Interviewer: An aspartate in a loop of our target, a bacterial desulfoferrodoxin ferrous iron-binding domain-containing protein, pairs with an arginine of the starting antibody Fv.

The target sequence: MVEVIASCDTCEDTDLICCGEPMVLLEAKTADQGKEKHVPVVEKQDGGYLVKVGDVPHPMIEKHWITFIELRTKDAVYRKYLHPDQEPQAFFATEEEIVEVVSYCNIHGLWVA

The starting antibody: VH: QVQLKESGPGLVAPSQSLSITCTVSGFSLSEYAVNWVRQPPGKGLEWLGMIGAYGIPNYNSALKSRLSISKDNSKSQVFLKMNSLHTDDTARYYCARGARSSLAYWGQGTTLTVSS VL: DIQMTQSPASLSASVGETVTITCRASGNVHLFLAWYQQKQGKSPQLLVYYADYLADGVPSRFSGSGSGTQYSLKINSLQPEDFGSYYCQHLYKPPYTFGGGTKLEIK

Here is the predicted structure of the unmutated complex.
């Protein structure tokens, strides 16, 4: 997975190539389908936010887990990486207003709420 | 390398209170949940409770009124407390790491005997 | 709370035989089911997680299966080291209850 932080306006070729193939831009999904729940759920707590994935906890196994959770505000992006055998959640110690929260599943891609 | 080790009093009188400590290494208690499991002599495994990465405990419903699970992240210690002990609380007590898929890492366990 | 009913409670078998142990949950556990082996005097050891994934180092003669409320552990071609006790556990939502156990003995 690659994240483009900034791009060059003077560059002619903006396509990213991996192993001779163009990379595909991931579009975040907003509604759960299938067996696992991926859409992040926010719980306000003292001093911050607990973000859970999802309203039924997602698997956290070596071949299928939530690799990171992000909390995005007007002025910042907070990202916490998760590992197998952890709970599929992250706490963000901020009082900033949330713009969106993001989760990424290594099998099922990017999800936003 | 993930390790868990239980330590406790060994022998306690009935009606007294139990305190067992699980000391962990190779991982942070702020990131992983820890569970308590017991096994009476010759009997099966009984889940007692857990404490999550952010400090929220969950308990076995039948024992909830007598149990307290807490932790100190800076000391890498998880605490099991049990009040009003009975001889039926005689068991080997384990701590184990895990949350969603399994309890993959277990301590060796510590034996508690409740006897007059 | 979800209760686990494990069967059989005891089982006698010979080396080379195939055995199956079952667990029934009182409610859907959504594949959050693990199997453990415990040898006498030792801590439980993980065999299977998320219903059918083998833990590292577990021989391929072990396999898990099932969904919903019904789950099984199959041991093909029993070896001498496979004798001991076996437990299922769900990890769907607390309390994370265990099955009653199965003692597998040499015939």

How should we read the mutations?

Designer: Every structure and outcome here comes from computation, with nothing measured at the bench. Each step mutates the template, meaning the best design so far. Numbering runs sequentially along each chain, without an antibody scheme, so that pair is target D85 and heavy-chain R97.

Interviewer: What does heavy-chain Y54S do?

Designer: This CDR-H2 tyrosine lies against target L50, A90 and F91 and hydrogen-bonds to the F91 backbone. Serine is predicted to weaken binding. Its placement is uncertain, but it is probably too small to cover that hydrophobic patch.

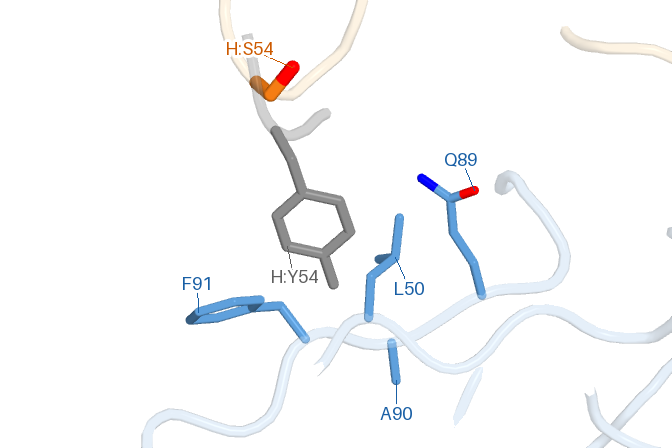
Heavy-chain Y54S beside target L50, Q89, A90 and F91, with the old side chain gray, the new one orange and target residues blue. Dashes in these pictures mark polar contacts in a single prediction; only those that persist from model to model count as bonds in the text.

Interviewer: And light-chain Y50S+Y53F?

Designer: Both CDR-L2 tyrosines contact target I61, with Y50 also reaching target P59 and Y53 target K63. The pair is predicted to bind worse. No reliable structure emerges. Losing the ring at 50 may cost packing, but the mutations cannot be separated.

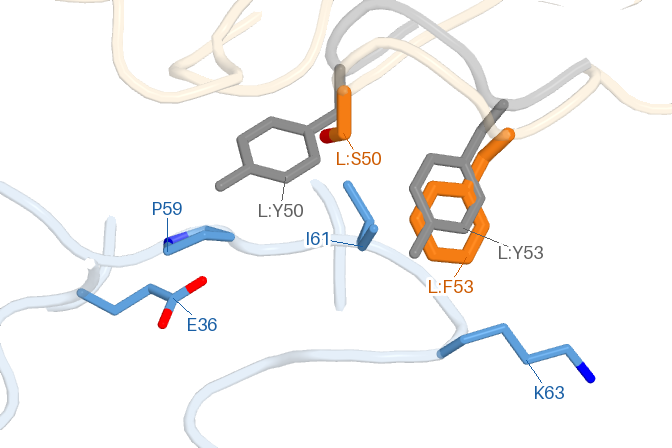
Light-chain Y50S+Y53F near target E36, P59, I61 and K63.

Interviewer: What about light-chain F32W?

Designer: The CDR-L1 phenylalanine rests on target H58 and P59. Tryptophan is expected to reduce affinity. Its contacts are unresolved, though the larger ring may crowd that loop.

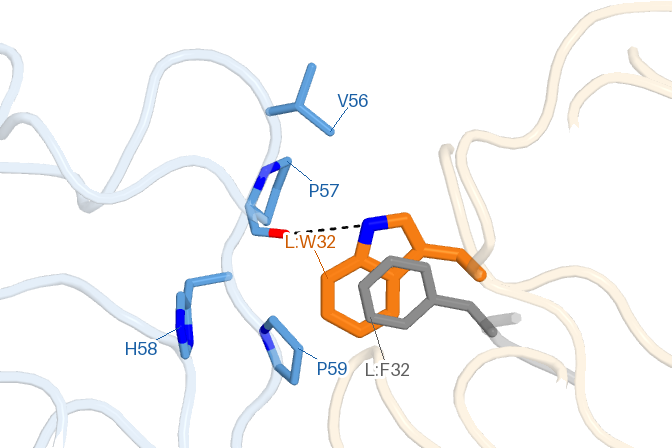
Light-chain F32W with target V56, P57, H58 and P59.

Interviewer: How does heavy-chain A99S+S102D fare?

Designer: Both CDR-H3 residues graze target D85, and A99 also brushes target E87. The variant is expected to be a weaker binder. Its geometry is unclear, but an added carboxylate could be repelled by this acidic surface.

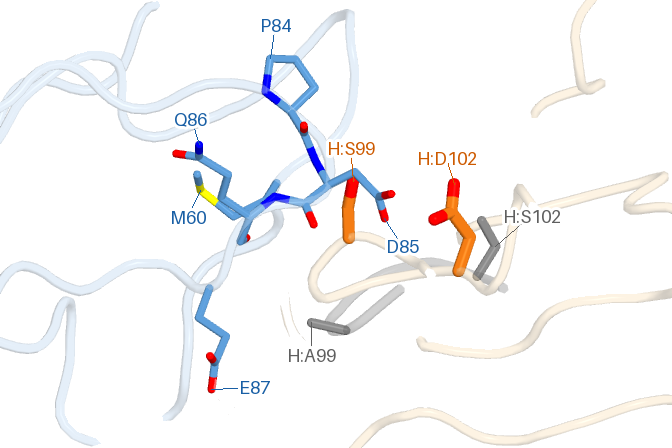
Heavy-chain A99S+S102D, laid onto the template's pose, near target M60, P84, D85, Q86 and E87.

Interviewer: What happens with light-chain Y92V?

Designer: This CDR-L3 tyrosine leans on target V56. Predicted binding is about the same, and the template stays. The valine cannot be placed reliably, but the ring seems dispensable.

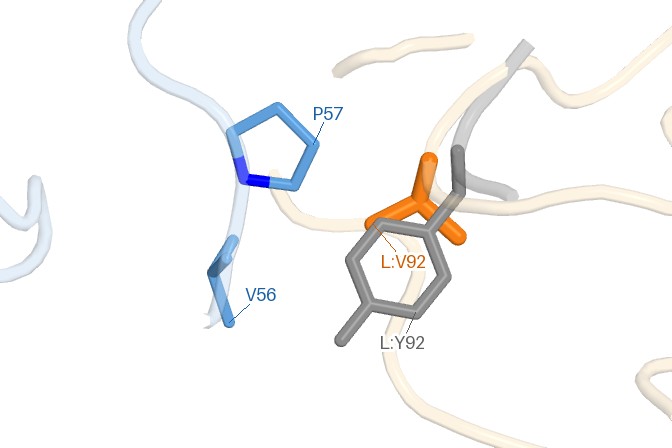
Light-chain Y92V beside target V56 and P57.

Interviewer: And light-chain Y49W?

Designer: That framework tyrosine sits against target I61. Tryptophan is predicted to weaken binding. Without a dependable structure, I can only suggest that it is too bulky to share the isoleucine with the neighboring tyrosines.

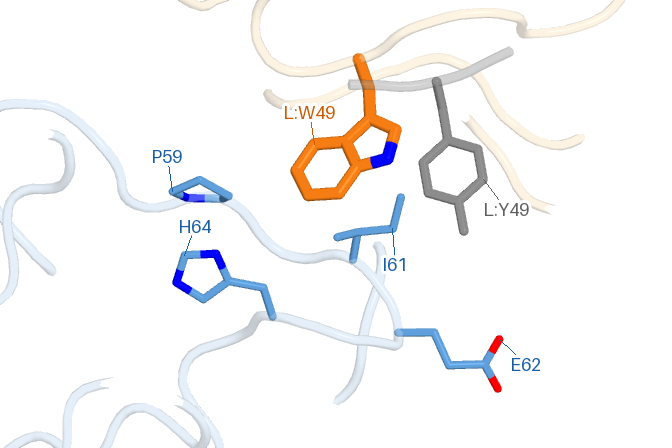
Light-chain Y49W near target P59, I61, E62 and H64.

Interviewer: What does light-chain Y50K+Y92F give?

Designer: The first tyrosine covers target P59 and I61, the second target V56. Together the mutations are expected to reduce affinity. The new contacts are uncertain, but a flexible, charged lysine may be a poor substitute for a flat ring on nonpolar residues.

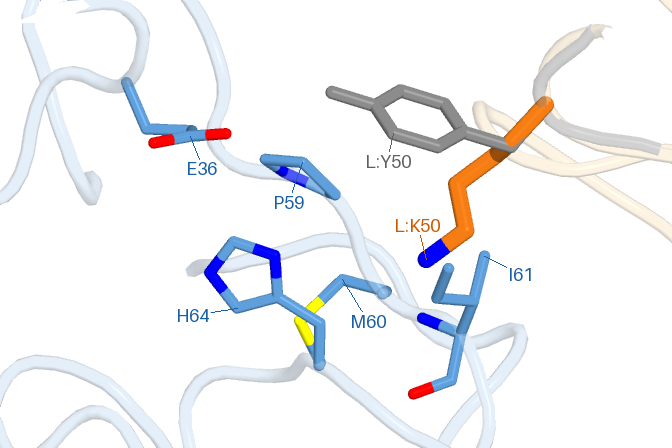
Light-chain Y50K, laid onto the template's pose, near target E36, P59, M60, I61 and H64.

Interviewer: And light-chain Y50K+Y92G?

Designer: The same contacts with target P59, I61 and V56 are involved. This variant is predicted to bind worse, with no trustworthy pose. Since light-chain 92 tolerates valine, suspicion falls on Y50K, although it never appears alone.

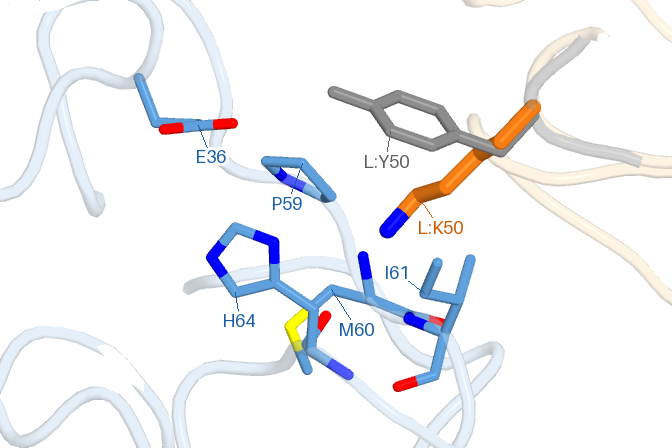
Light-chain Y50K from this pair, overlaid on the template's pose, with target E36, P59, M60, I61 and H64.

Interviewer: What about heavy-chain Y54N?

Designer: This replaces the ring on target L50, A90 and F91. The result is expected to be a weaker binder. Its arrangement is unresolved, but asparagine and serine can both hydrogen-bond, so the missing ingredient is probably aromatic surface.

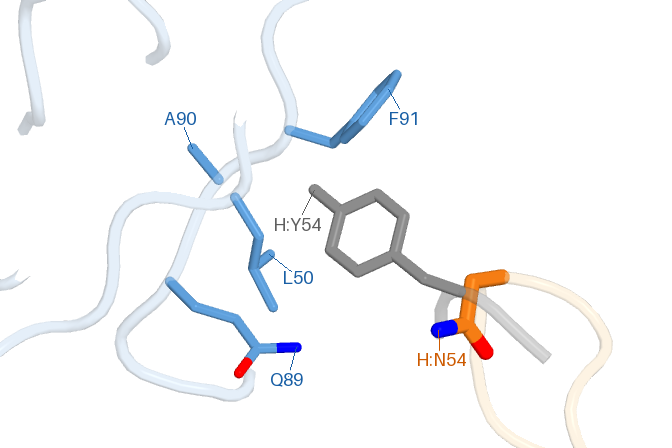
Heavy-chain Y54N beside target L50, Q89, A90 and F91.

Interviewer: How does heavy-chain L103R fare?

Designer: This CDR-H3 leucine has no consistent contact with the target. Arginine is predicted to strengthen binding greatly, and the variant becomes the template. The arginine itself only grazes target D85. However, heavy-chain R100 leaves target P57, M60 and P88 to lie against D85, hydrogen-bonding through its own backbone, and heavy-chain S101 settles against D85 too. The gain plausibly comes from a rearranged loop and extra positive charge near an acidic surface.

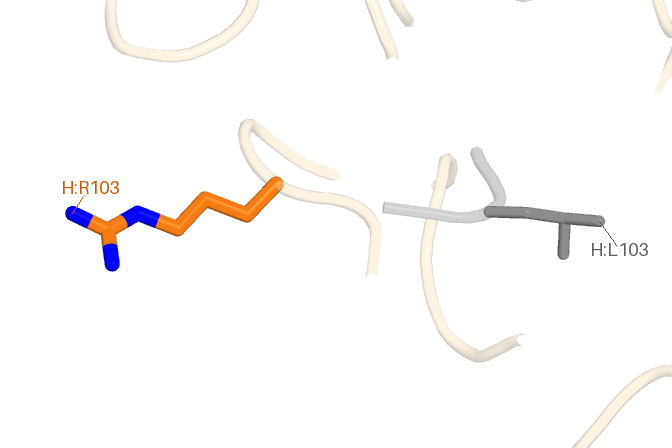
Heavy-chain L103R, with the old binder laid onto the new pose and no target residue close enough to draw.

Interviewer: What does light-chain F32H do?

Designer: In this template, the phenylalanine contacts target P57, H58 and P59. Histidine is expected to enhance affinity and is carried forward. It rests on target P57 and hydrogen-bonds to its backbone, while heavy-chain S101 gains a bond to the target E62 backbone. Given the earlier tryptophan result, a compact ring with a polar nitrogen seems to suit this spot.

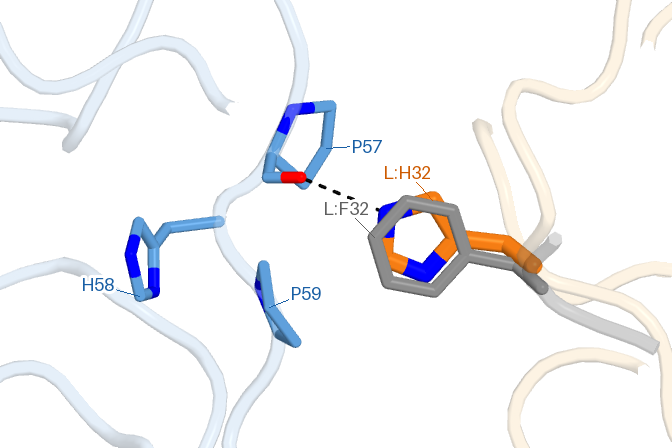
Light-chain F32H with target P57, H58 and P59.

Interviewer: And heavy-chain A53E+G98N?

Designer: The CDR-H2 alanine now just brushes target E87, and the CDR-H3 glycine skims target D85. The pair is predicted to bind better and joins the template. Heavy-chain E53 lies against target E87 and hydrogen-bonds to target Q89. Target E87 also gains a hydrogen bond from heavy-chain N98, plus packing and a salt bridge from heavy-chain R100. This polar network probably explains the gain, though neither mutation can take individual credit.

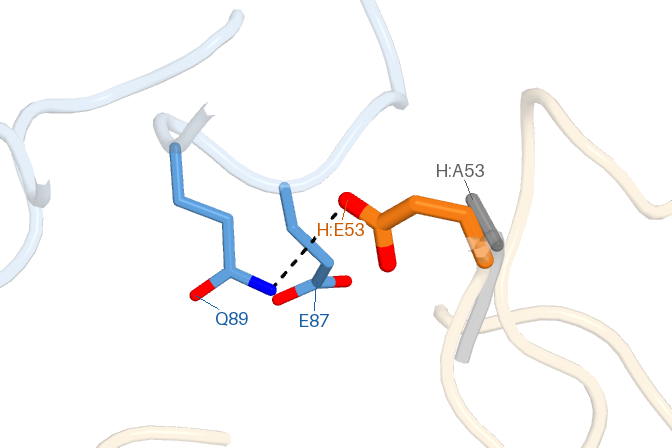
Heavy-chain A53E beside target E87 and Q89.

Interviewer: What happens with heavy-chain S101L?

Designer: The serine hydrogen-bonds to the target E62 backbone and sits against target D85, bonding to it through its own backbone. Leucine is expected to reduce affinity sharply. It still touches D85 but makes neither bond. Heavy-chain R100 shifts from target D85 to P57, and heavy-chain N98 loses its bond to target E87. New bonds from heavy-chain S102 to target D85 apparently cannot compensate. A small, polar side chain likely holds this loop in register.

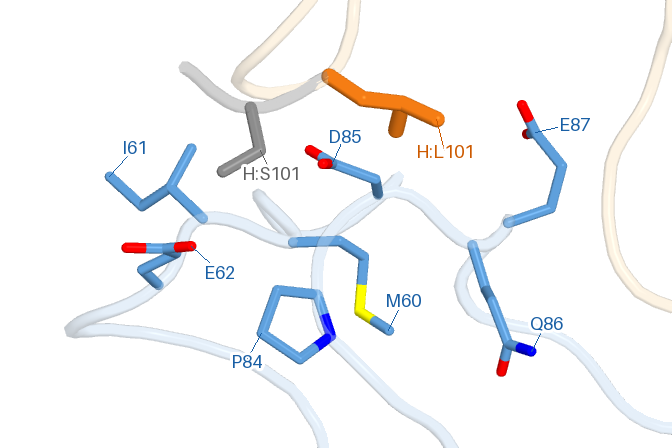
Heavy-chain S101L among target M60, I61, E62, P84, D85, Q86 and E87.

Interviewer: What about heavy-chain A99S alone?

Designer: The alanine makes only glancing contact with target D85. Predicted affinity is essentially unchanged, so the template keeps alanine. Serine touches D85 just as lightly, its hydroxyl apparently adding nothing.

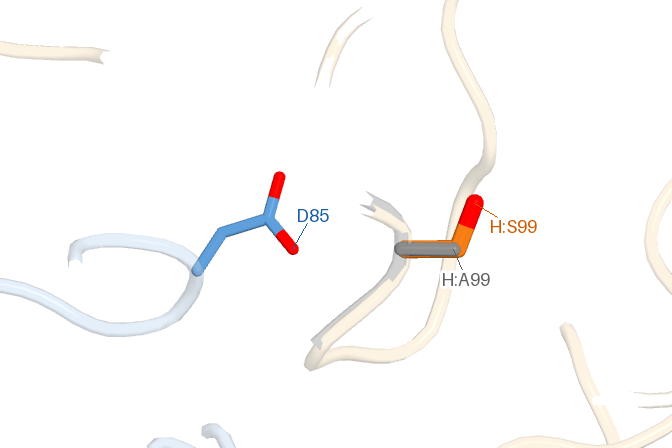
Heavy-chain A99S near target D85.

Interviewer: And heavy-chain S102D + light-chain Y96R?

Designer: The serine lightly touches target E62, and the CDR-L3 tyrosine target E87. The combination is predicted to weaken binding and is dropped. The arginine forms a salt bridge with target E87, but the aspartate puts negative charge beside target E62, and heavy-chain S101 loses its bond there. Repulsion is the likely cause, since S102D also figures in the earlier loss with A99S, which is neutral alone on this template. Still, no step isolates it.

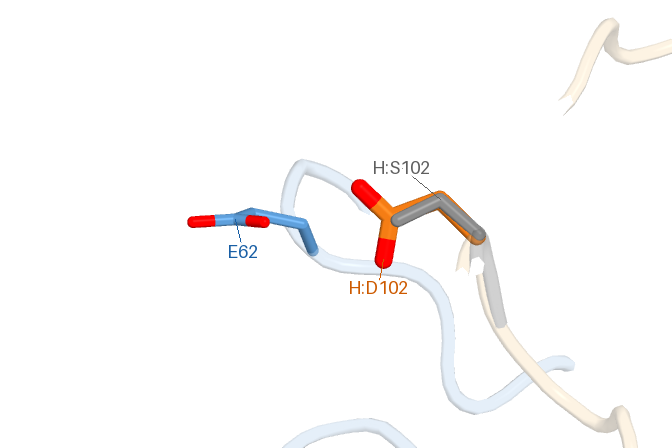
Heavy-chain S102D beside target E62.

Interviewer: What does heavy-chain N58D do?

Designer: This CDR-H2 asparagine makes no lasting target contact. The variant is predicted to bind about as well, and the template stands. Aspartate also stays clear of the target, which probably explains the indifference.

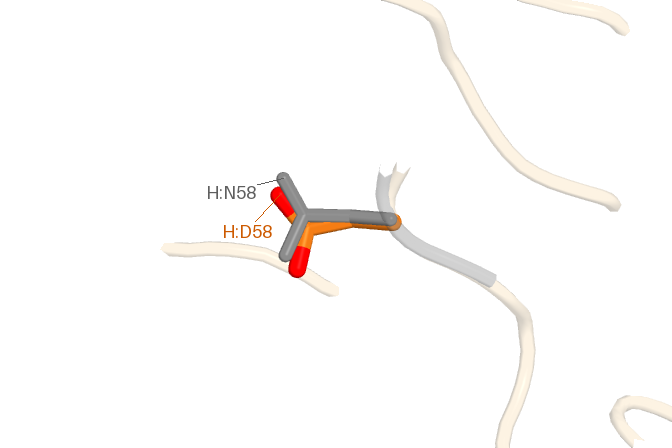
Heavy-chain N58D, with no target residue near enough to draw.

Interviewer: Which design comes out best overall?

Designer: The one carrying heavy-chain A53E+G98N+L103R and light-chain F32H. It is expected to be a far stronger binder than the start, and its interface is modelled with confidence.

Its sequence: VH: QVQLKESGPGLVAPSQSLSITCTVSGFSLSEYAVNWVRQPPGKGLEWLGMIGEYGIPNYNSALKSRLSISKDNSKSQVFLKMNSLHTDDTARYYCARNARSSRAYWGQGTTLTVSS VL: DIQMTQSPASLSASVGETVTITCRASGNVHLHLAWYQQKQGKSPQLLVYYADYLADGVPSRFSGSGSGTQYSLKINSLQPEDFGSYYCQHLYKPPYTFGGGTKLEIK

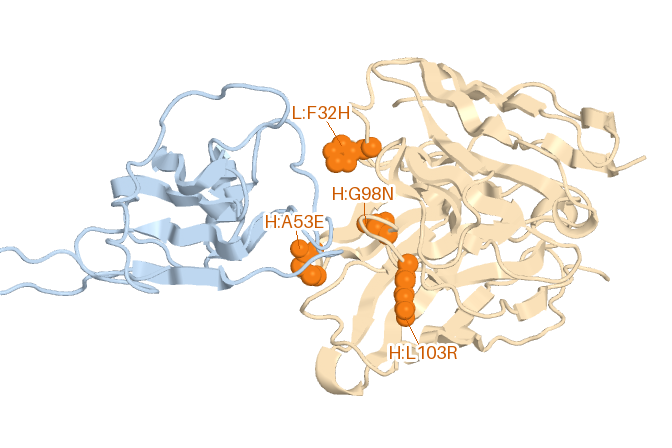
The whole final complex, with the target pale blue, the binder pale orange and side chains that differ from the start as orange spheres.

Interviewer: So what does this target want from a binder?

Designer: Around target D85 and E87, the predictions favor a positive, hydrogen-bonding CDR-H3: heavy-chain R97 and R100 for salt bridges, R103 nearby and a small, polar S101. Heavy-chain E53 and N98, favored as a pair, bond to target Q89 and E87.

On the nonpolar patches they favor tyrosines, with heavy-chain Y54 over target L50, A90 and F91, and light-chain Y49, Y50 and Y53 around target I61. Light-chain 32 does best as a histidine reaching the target P57 backbone.

They disfavor small polar residues at heavy-chain 54, tryptophan at light-chain 32 or 49, and especially leucine at heavy-chain 101. Less directly, they argue against losing the ring at light-chain 50 or putting an acid at heavy-chain 102, beside target E62.